# Editing a minibinder against a phage integrase domain

The starting design was an 83-residue minibinder that lay with its first two helices against a mostly helical site on a phage integrase central domain-containing protein from Ferrimicrobium.

Target sequence: MESVTRKWITLVSRNLSPTTVRGYMGWIDRKIVPALGMLPLADVTAAHLDRLYRDLTVRGSAPASVRQVHAIIRRIINQGMKWGWVESNPALLASHLS

Starting binder: SDKALEEFKNDMRDSLNNIRGLIEEARQAPEIDPELLEEIKEMLEDLMKDLQKKLKNSPEYRDAVKYFIGELKKVIEAYKKLQ

This is the structural model for those sequences.
């Protein structure tokens, strides 16, 4: 998961300001990579994502923050599909705990 | 706790920067994607709702929440200029 995430941020940062890139890096470094980065992209499931979203909520993240993390993960995995790294996007099946 | 407040501030900052990025992406596109505009609108509405709820329910967050509401209003104005 970390490799596709780092490649995705490199791709999108070409057209974004440094402040905007820092915002994406904040979510990636503080939430996404710590929870999912050790998993192979093909092994990431909707259950892994739902567990992450529950954990964020328990730790005090606002519902809007959880939805933004989810949206970023959807975009990362969708780009992984376009690159041929996976054939499906499990983020489309996650419950969006809110 | 001070760690919970710091985490809240980090999350709000990252949220606003993320939305600013999507607005810039929409502005720079040769054709504005209506689905992207709707996504940005929903994110702005959700964030304002969460900030207003936090302001009502968590007095210890009051100064941080007021600051982020002010910043969010600026981002809402930038979003309106896309239309």
């Amino acid at each position: 998961m970390e490799s596709v995430t780092r490649k995705w941020i490199t791709l999108v940062s070409r057209n974004l300001s440094p402040t905007t890139v820092r915002g994406y890096m904040g979510w990636i470094d503080r939430k996404i990579v710590p929870a999912l980065g050790m998993l192979p992209l093909a092994d990431v499931t909707a259950a892994h994502l739902d567990r992450l979203y529950r954990d964020l909520t328990v730790r005090g993240s606002a519902p809007a923050s959880v939805r933004q993390v989810h949206a970023i993960i959807r975009r990362i995995i969708n780009q992984g599909m376009k690159w041929g790294w996976v054939e499906s996007n499990p983020a489309l099946l996650a419950s969006h705990l809110s | 706790s001070d760690k919970a407040l710091e985490e809240f501030k980090n999350d709000m900052r990252d949220s606003l920067n993320n939305i600013r990025g999507l607005i810039e992406e929409a502005r720079q596109a040769p054709e504005i994607d209506p689905e992207l505009l709707e996504e940005i609108k929903e994110m702005l509405e959700d964030l304002m709702k969460d900030l207003q709820k936090k302001l009502k329910n968590s007095p210890e967050y009051r100064d941080a929440v007021k600051y982020f509401i002010g910043e969010l209003k600026k981002v809402i104005e930038a979003y309106k200029k896309l239309q």

Helix 1 ran across the target's Y24 and W27, with binder E7, D11 and D14 forming salt bridges to target R30 and K31, and binder E25 to target R75. From helix 2, M43, D46 and D50 met the target's Q68, R67 and A62/A64, respectively. All structures and outcomes here were computed, and none was checked by experiment.

Every edit was made in the binder, on the best design so far (the current lead).

## 1. N10→D and D50→L

N10→D with D50→L was predicted to be damaging. Binder N10 had rested against target R30, while D50 had touched target A62 and hydrogen-bonded to the A64 backbone. The variant could not be placed reliably. Leucine cannot make that side-chain hydrogen bond, a possible cause, though this step did not separate the edits.

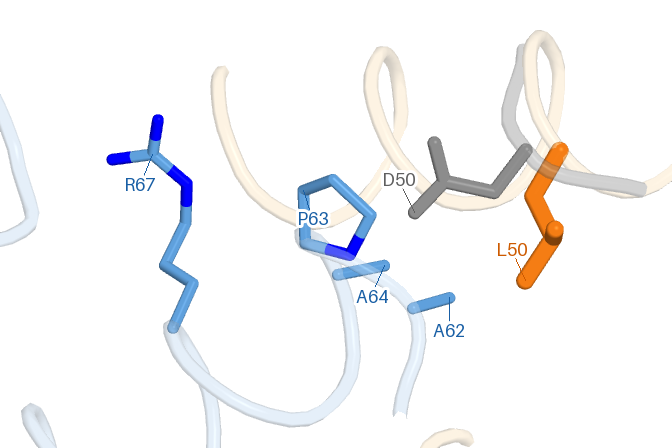
D50→L near target A62, P63, A64 and R67, with the old side chain gray, the new one orange and target residues blue. Here and below, any dashes link polar atoms that lie close in one sampled model; only those that persist from model to model count as bonds in the text.

## 2. S15→E

With S15→E, predicted affinity fell. The serine had only grazed target W27, S65 and Q68, and the glutamate variant had no dependable binding mode. A longer, charged side chain may not have fitted between the helix and these uncharged residues.

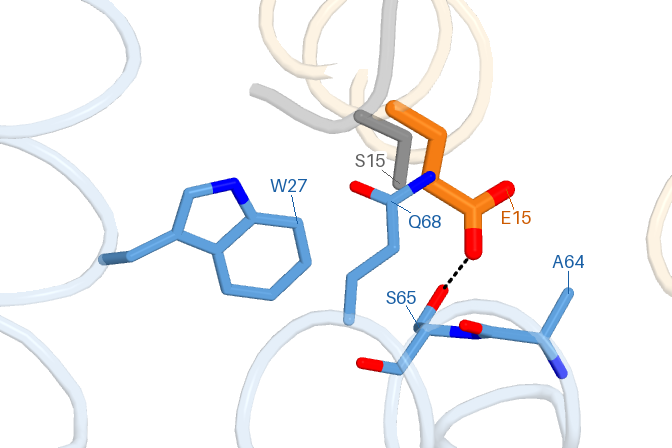
S15→E with target W27, A64, S65 and Q68.

## 3. I19→W

I19→W came out behind in the prediction. The isoleucine had just brushed target Q68, and with tryptophan the binder's placement became uncertain. The large indole may have crowded the interface or the binder's own helices.

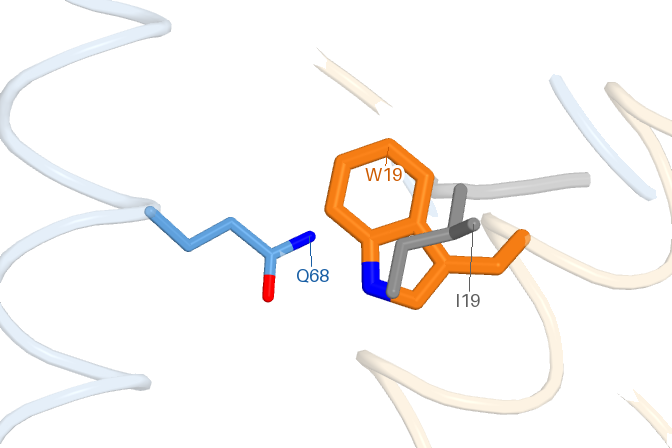
I19→W beside target Q68.

## 4. D14→W and L22→Y

The modelled interaction got weaker with D14→W and L22→Y. Binder D14 had lain against target G26 and W27 and formed a salt bridge with R30, while L22 had leaned on target R75. No trustworthy arrangement emerged. The lost charge or the bulk of either ring could have been responsible.

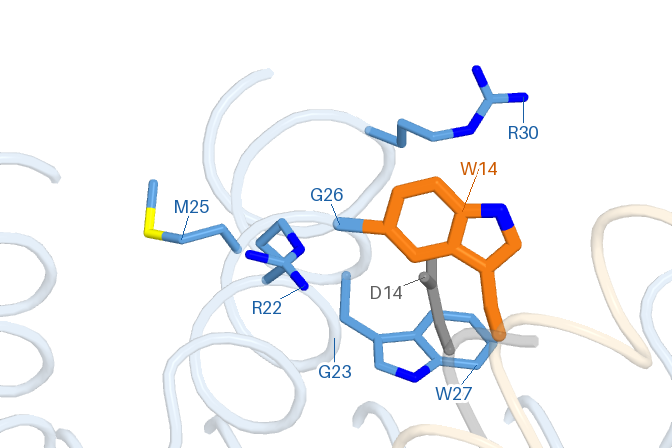
D14→W among target R22, G23, M25, G26, W27 and R30.

## 5. N10→D and G21→A

N10→D with G21→A was predicted to be tolerated, with little net change, and the starting design remained the current lead. Alanine settled against target T20 and Y24, more contact than glycine had made, and binder L22 also reached Y24. The aspartate, despite its complementary charge, hardly met target R30. Since N10→D was tolerated here, D50→L became the likelier culprit in step 1.

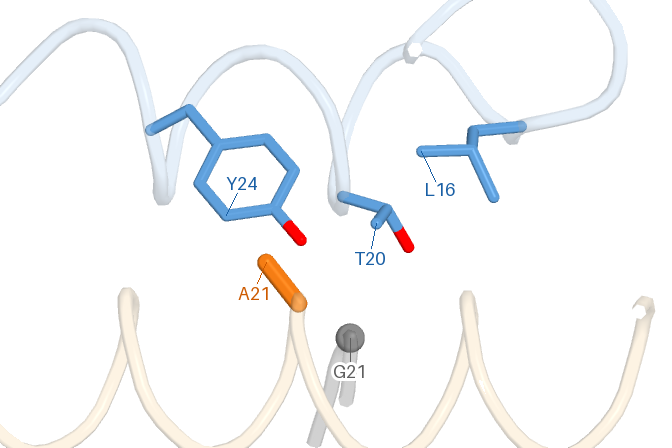
G21→A with target L16, T20 and Y24.

## 6. D11→Y

Predicted affinity dropped with D11→Y. The aspartate had sat against target W27, paired with R30 and K31, and hydrogen-bonded to S61. The variant yielded no reliable complex, plausibly because a bulky, neutral ring could not replace a compact carboxylate between basic residues.

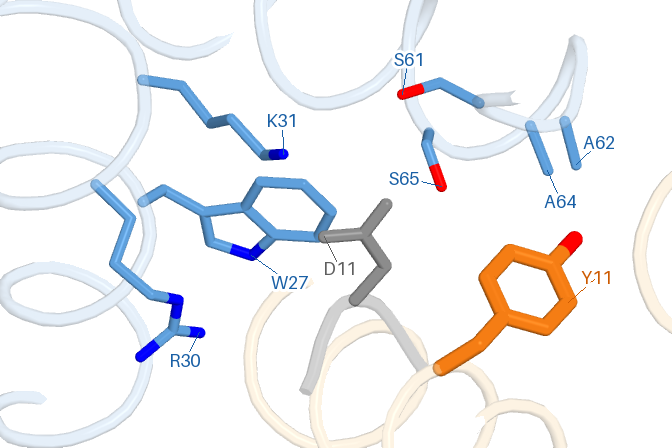
D11→Y among target W27, R30, K31, S61, A62, A64 and S65.

## 7. S15→G

S15→G was predicted to be strongly advantageous and became the current lead. Glycine kept only faint contact with target W27 and Q68. Binder E25 gained contact with target L16, but binder D14, N17 and N18 each lost an interaction, so the contacts did not explain the gain. Glycine usually costs helix stability; here, removing the side chain may have let the helix seat more comfortably.

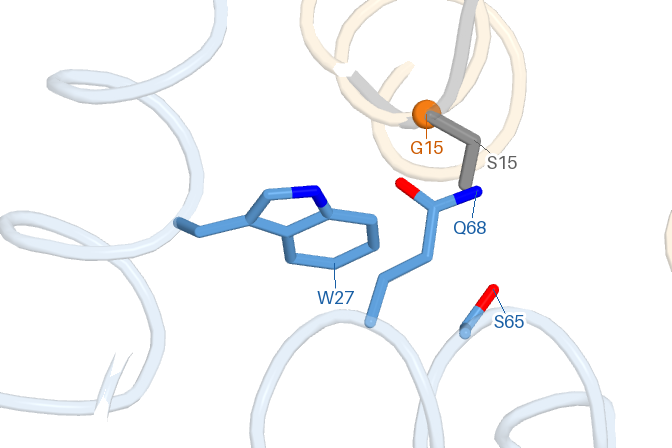
S15→G facing target W27, S65 and Q68.

## 8. M43→L

M43→L came out far behind in the prediction. Both side chains lay against target Q68, leaving no obvious explanation in the contacts. Branched leucine may have fitted less well than slender, flexible methionine.

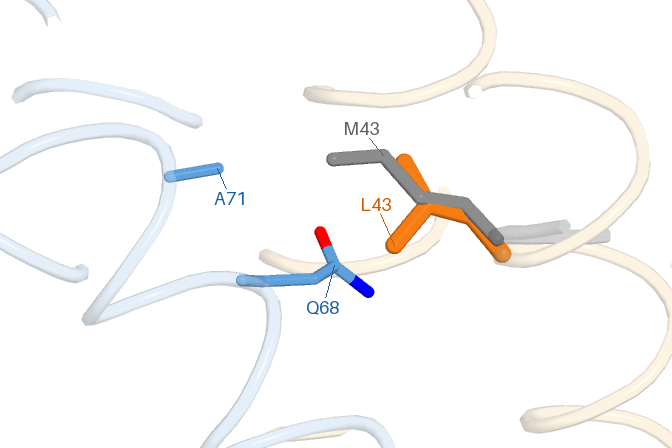
M43→L next to target Q68 and A71.

## 9. G21→A and E25→M

Together, G21→A and E25→M lowered predicted affinity. Alanine met target T20. Methionine lay against target V12 and Y24, giving up glutamate's hydrogen bond to Y24 and salt bridge to R75, although binder E39 picked up R75. Farther away, binder N10 and D11 lost their hold on target R30, which may have mattered more than the local changes.

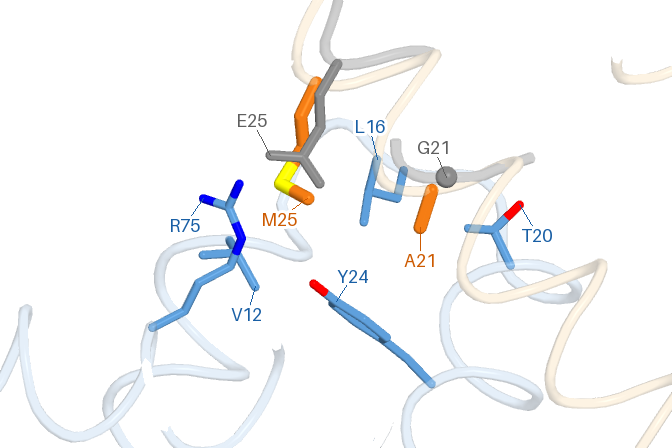
E25→M and G21→A with target V12, L16, T20, Y24 and R75.

## 10. N10→E and G15→N

The modelled interaction got much weaker with N10→E and G15→N. The new asparagine hydrogen-bonded to target S65 and Q68, but the glutamate scarcely reached target R30, and the backbone hydrogen bond there was gone. Binder E7 lost its salt bridges, and D11 left target W27. Filling position 15 may have displaced this stretch of helix, though N10→E could also have contributed.

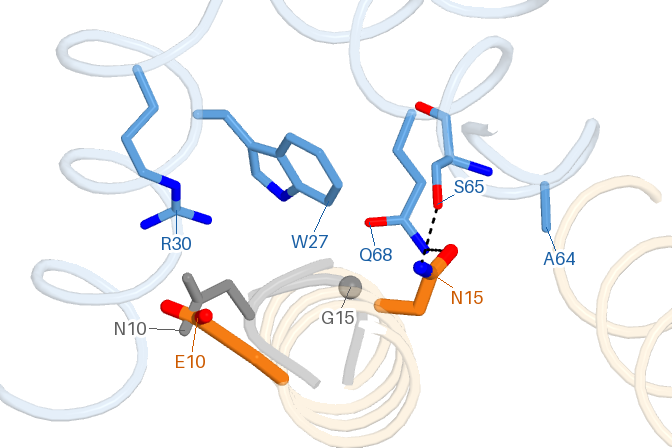
G15→N and N10→E with target W27, R30, A64, S65 and Q68.

## 11. N18→F

Predicted affinity rose with N18→F, which joined S15→G in the current lead. Asparagine had touched target Y24 and W27 and hydrogen-bonded to Q68. Phenylalanine nestled against Y24, Q68, A71 and I72, a largely nonpolar patch suited to an aromatic ring. Covering it apparently outweighed losing that hydrogen bond and the salt bridge from binder D11 to target K31. Binder E39 also gained a salt bridge to target R75.

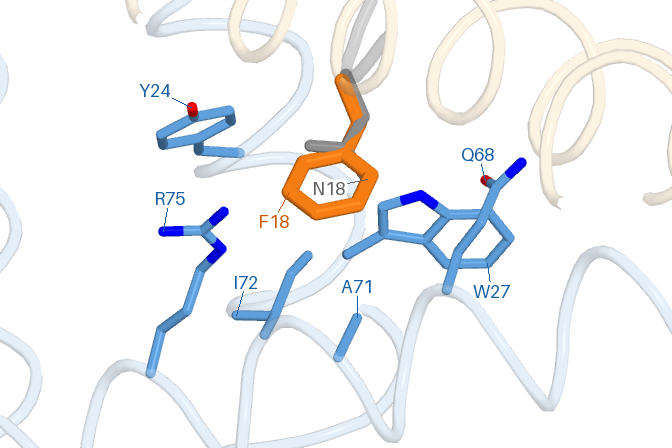
N18→F among target Y24, W27, Q68, A71, I72 and R75.

## 12. E7→S and E39→L

E7→S with E39→L was predicted to be severely damaging. Binder E7 had paired with target R30 and K31, and E39 with target R74 and R75. Neither replacement kept a lasting contact. New interactions from binder F18, G21 and L22 did not compensate, suggesting that one or both acidic anchors mattered.

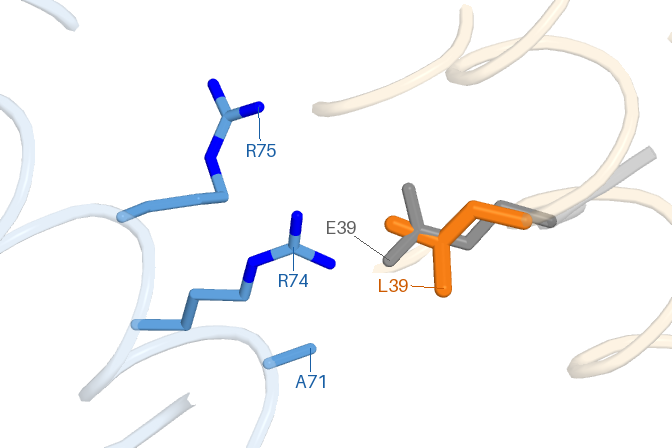
E39→L near target A71, R74 and R75.

## 13. D11→L

D11→L sent predicted affinity sharply down. Aspartate had contacted target W27 and paired with R30, whereas the leucine variant could not be positioned with confidence. Leucine is much closer to aspartate in size than tyrosine is, so the missing charge looked like a shared cause.

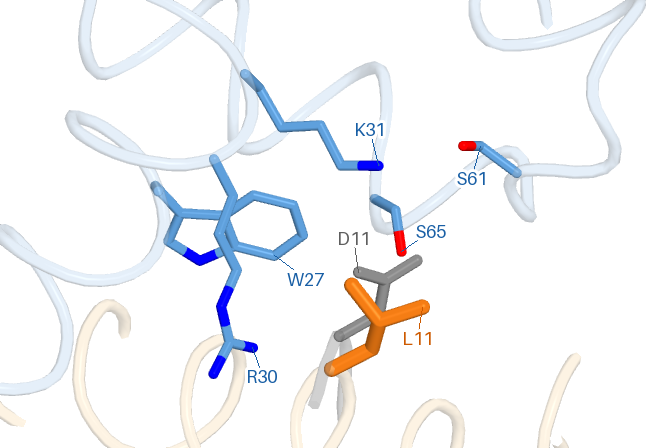
D11→L with target W27, R30, K31, S61 and S65.

## 14. G15→F and E25→Q

G15→F with E25→Q finished far behind in the prediction. The ring pressed against target W27, A64, S65 and Q68, and glutamine traded the salt bridge with target R75 for contacts with target N15 and L16. The binder shifted, with its E7 and N10 leaving target R30. This fitted a shortage of room at position 15, without isolating that edit.

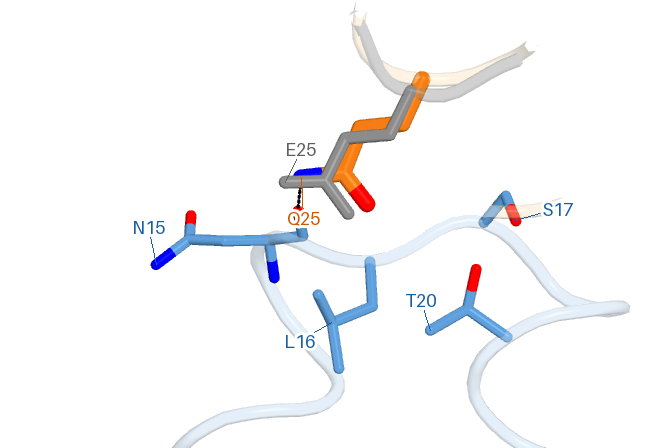
E25→Q near target N15, L16, S17 and T20, with the old binder laid onto the new pose.

## 15. D11→E

Even the conservative D11→E weakened the modelled interaction. The longer acid stayed against target W27 but switched from R30 to K31 and hydrogen-bonded to S61 and S65. Binder E7 and N10 lost bonds to target R30, and E39 lost target R75. Charge alone seemed insufficient: aspartate's shorter reach probably mattered too.

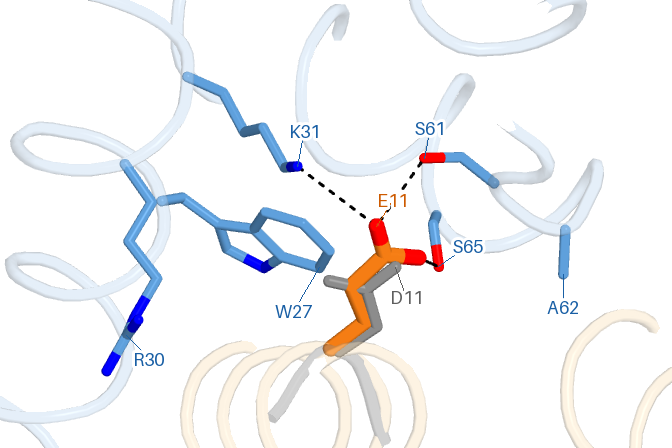
D11→E among target W27, R30, K31, S61, A62 and S65.

## 16. N17→L and E25→M

N17→L with E25→M came out ahead in the prediction, and both entered the current lead. Leucine kept asparagine's contact with target T19 and added G23, where the lack of a side chain leaves room for a nonpolar neighbor. Methionine gave up the salt bridge to target R75 and only skimmed L16 and Y24. Binder D14 gained target G23, and binder E24 engaged target S17 and T20. Leucine looked the likelier contributor, since E25→M had been part of a losing pair in step 9, but neither was tested alone.

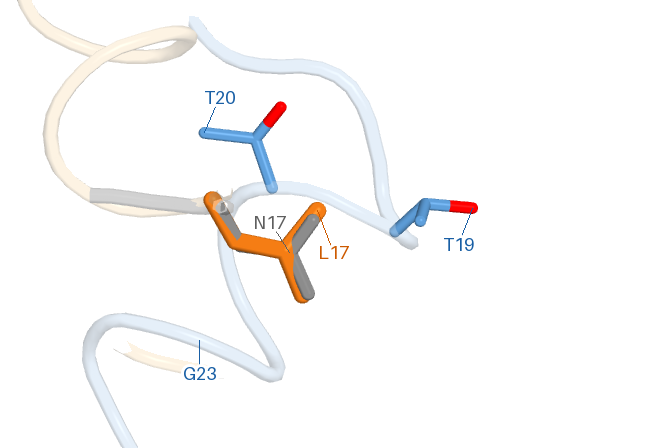
N17→L against target T19, T20 and G23.

## 17. D14→S

D14→S was predicted to be damaging. Serine still touched target W27 and hydrogen-bonded to R30 and the G23 backbone, but the salt bridge to R30 and the contact with G26 disappeared. A neutral hydroxyl was probably a poor substitute for a carboxylate beside arginine.

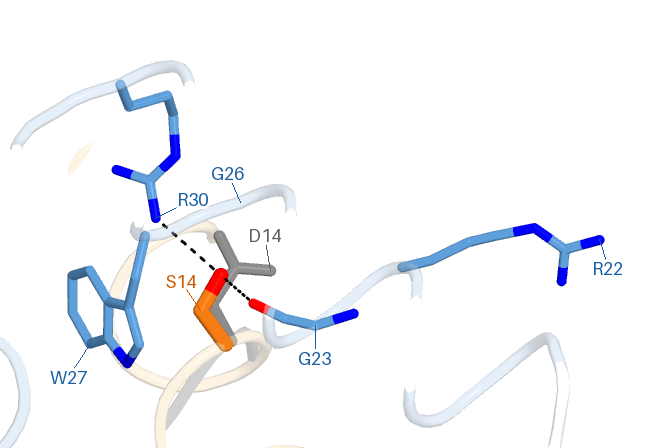
D14→S with target R22, G23, G26, W27 and R30.

## 18. E24→N and L47→F

Predicted affinity fell with E24→N and L47→F. Glutamate had hydrogen-bonded to target S17 and T20, whereas the shorter asparagine made only glancing contact with L16 and T20. Leucine had rested on target A64, which the larger phenylalanine merely brushed, along with Q68. Either loss could have accounted for the result.

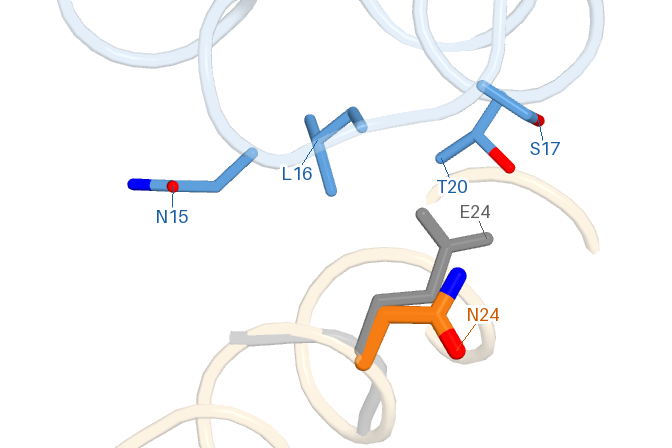
E24→N near target N15, L16, S17 and T20.

## The final design

The best design was the one from step 16, carrying S15→G, N17→L, N18→F and E25→M. It came out far ahead of the start in the prediction, with a confidently modelled interface.

Final binder: SDKALEEFKNDMRDGLLFIRGLIEMARQAPEIDPELLEEIKEMLEDLMKDLQKKLKNSPEYRDAVKYFIGELKKVIEAYKKLQ

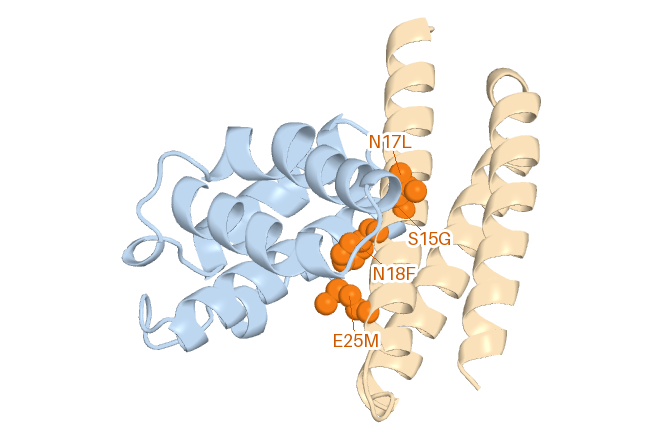
The final complex, with the target pale blue, the binder pale orange and side chains that differ from the start as orange spheres.

## What this target wants from a binder

The predictions favored a nonpolar center flanked by acids. In the center, that meant glycine at binder position 15, facing target W27 and Q68, and phenylalanine at 18, against target Y24, A71 and I72. Leucine at 17, over target T19 and G23, was favored alongside methionine at 25, and methionine was preferred to leucine at 43.

Around the target's R30, the predictions favored aspartate specifically at binder 11 and 14. They also supported keeping binder E7 for target R30 and K31, E39 for target R74 and R75, E24 for target S17 and T20, and L47 and D50 for target A64, though these were changed only in pairs. Binder D46 paired with target R67 but was never varied.

The changes to avoid, by these predictions, were adding a side chain at binder 15, placing tryptophan at 19, and neutralizing or lengthening the acids around target R30. Extra contacts at an edited position were a poor guide when the hold on R30 loosened elsewhere.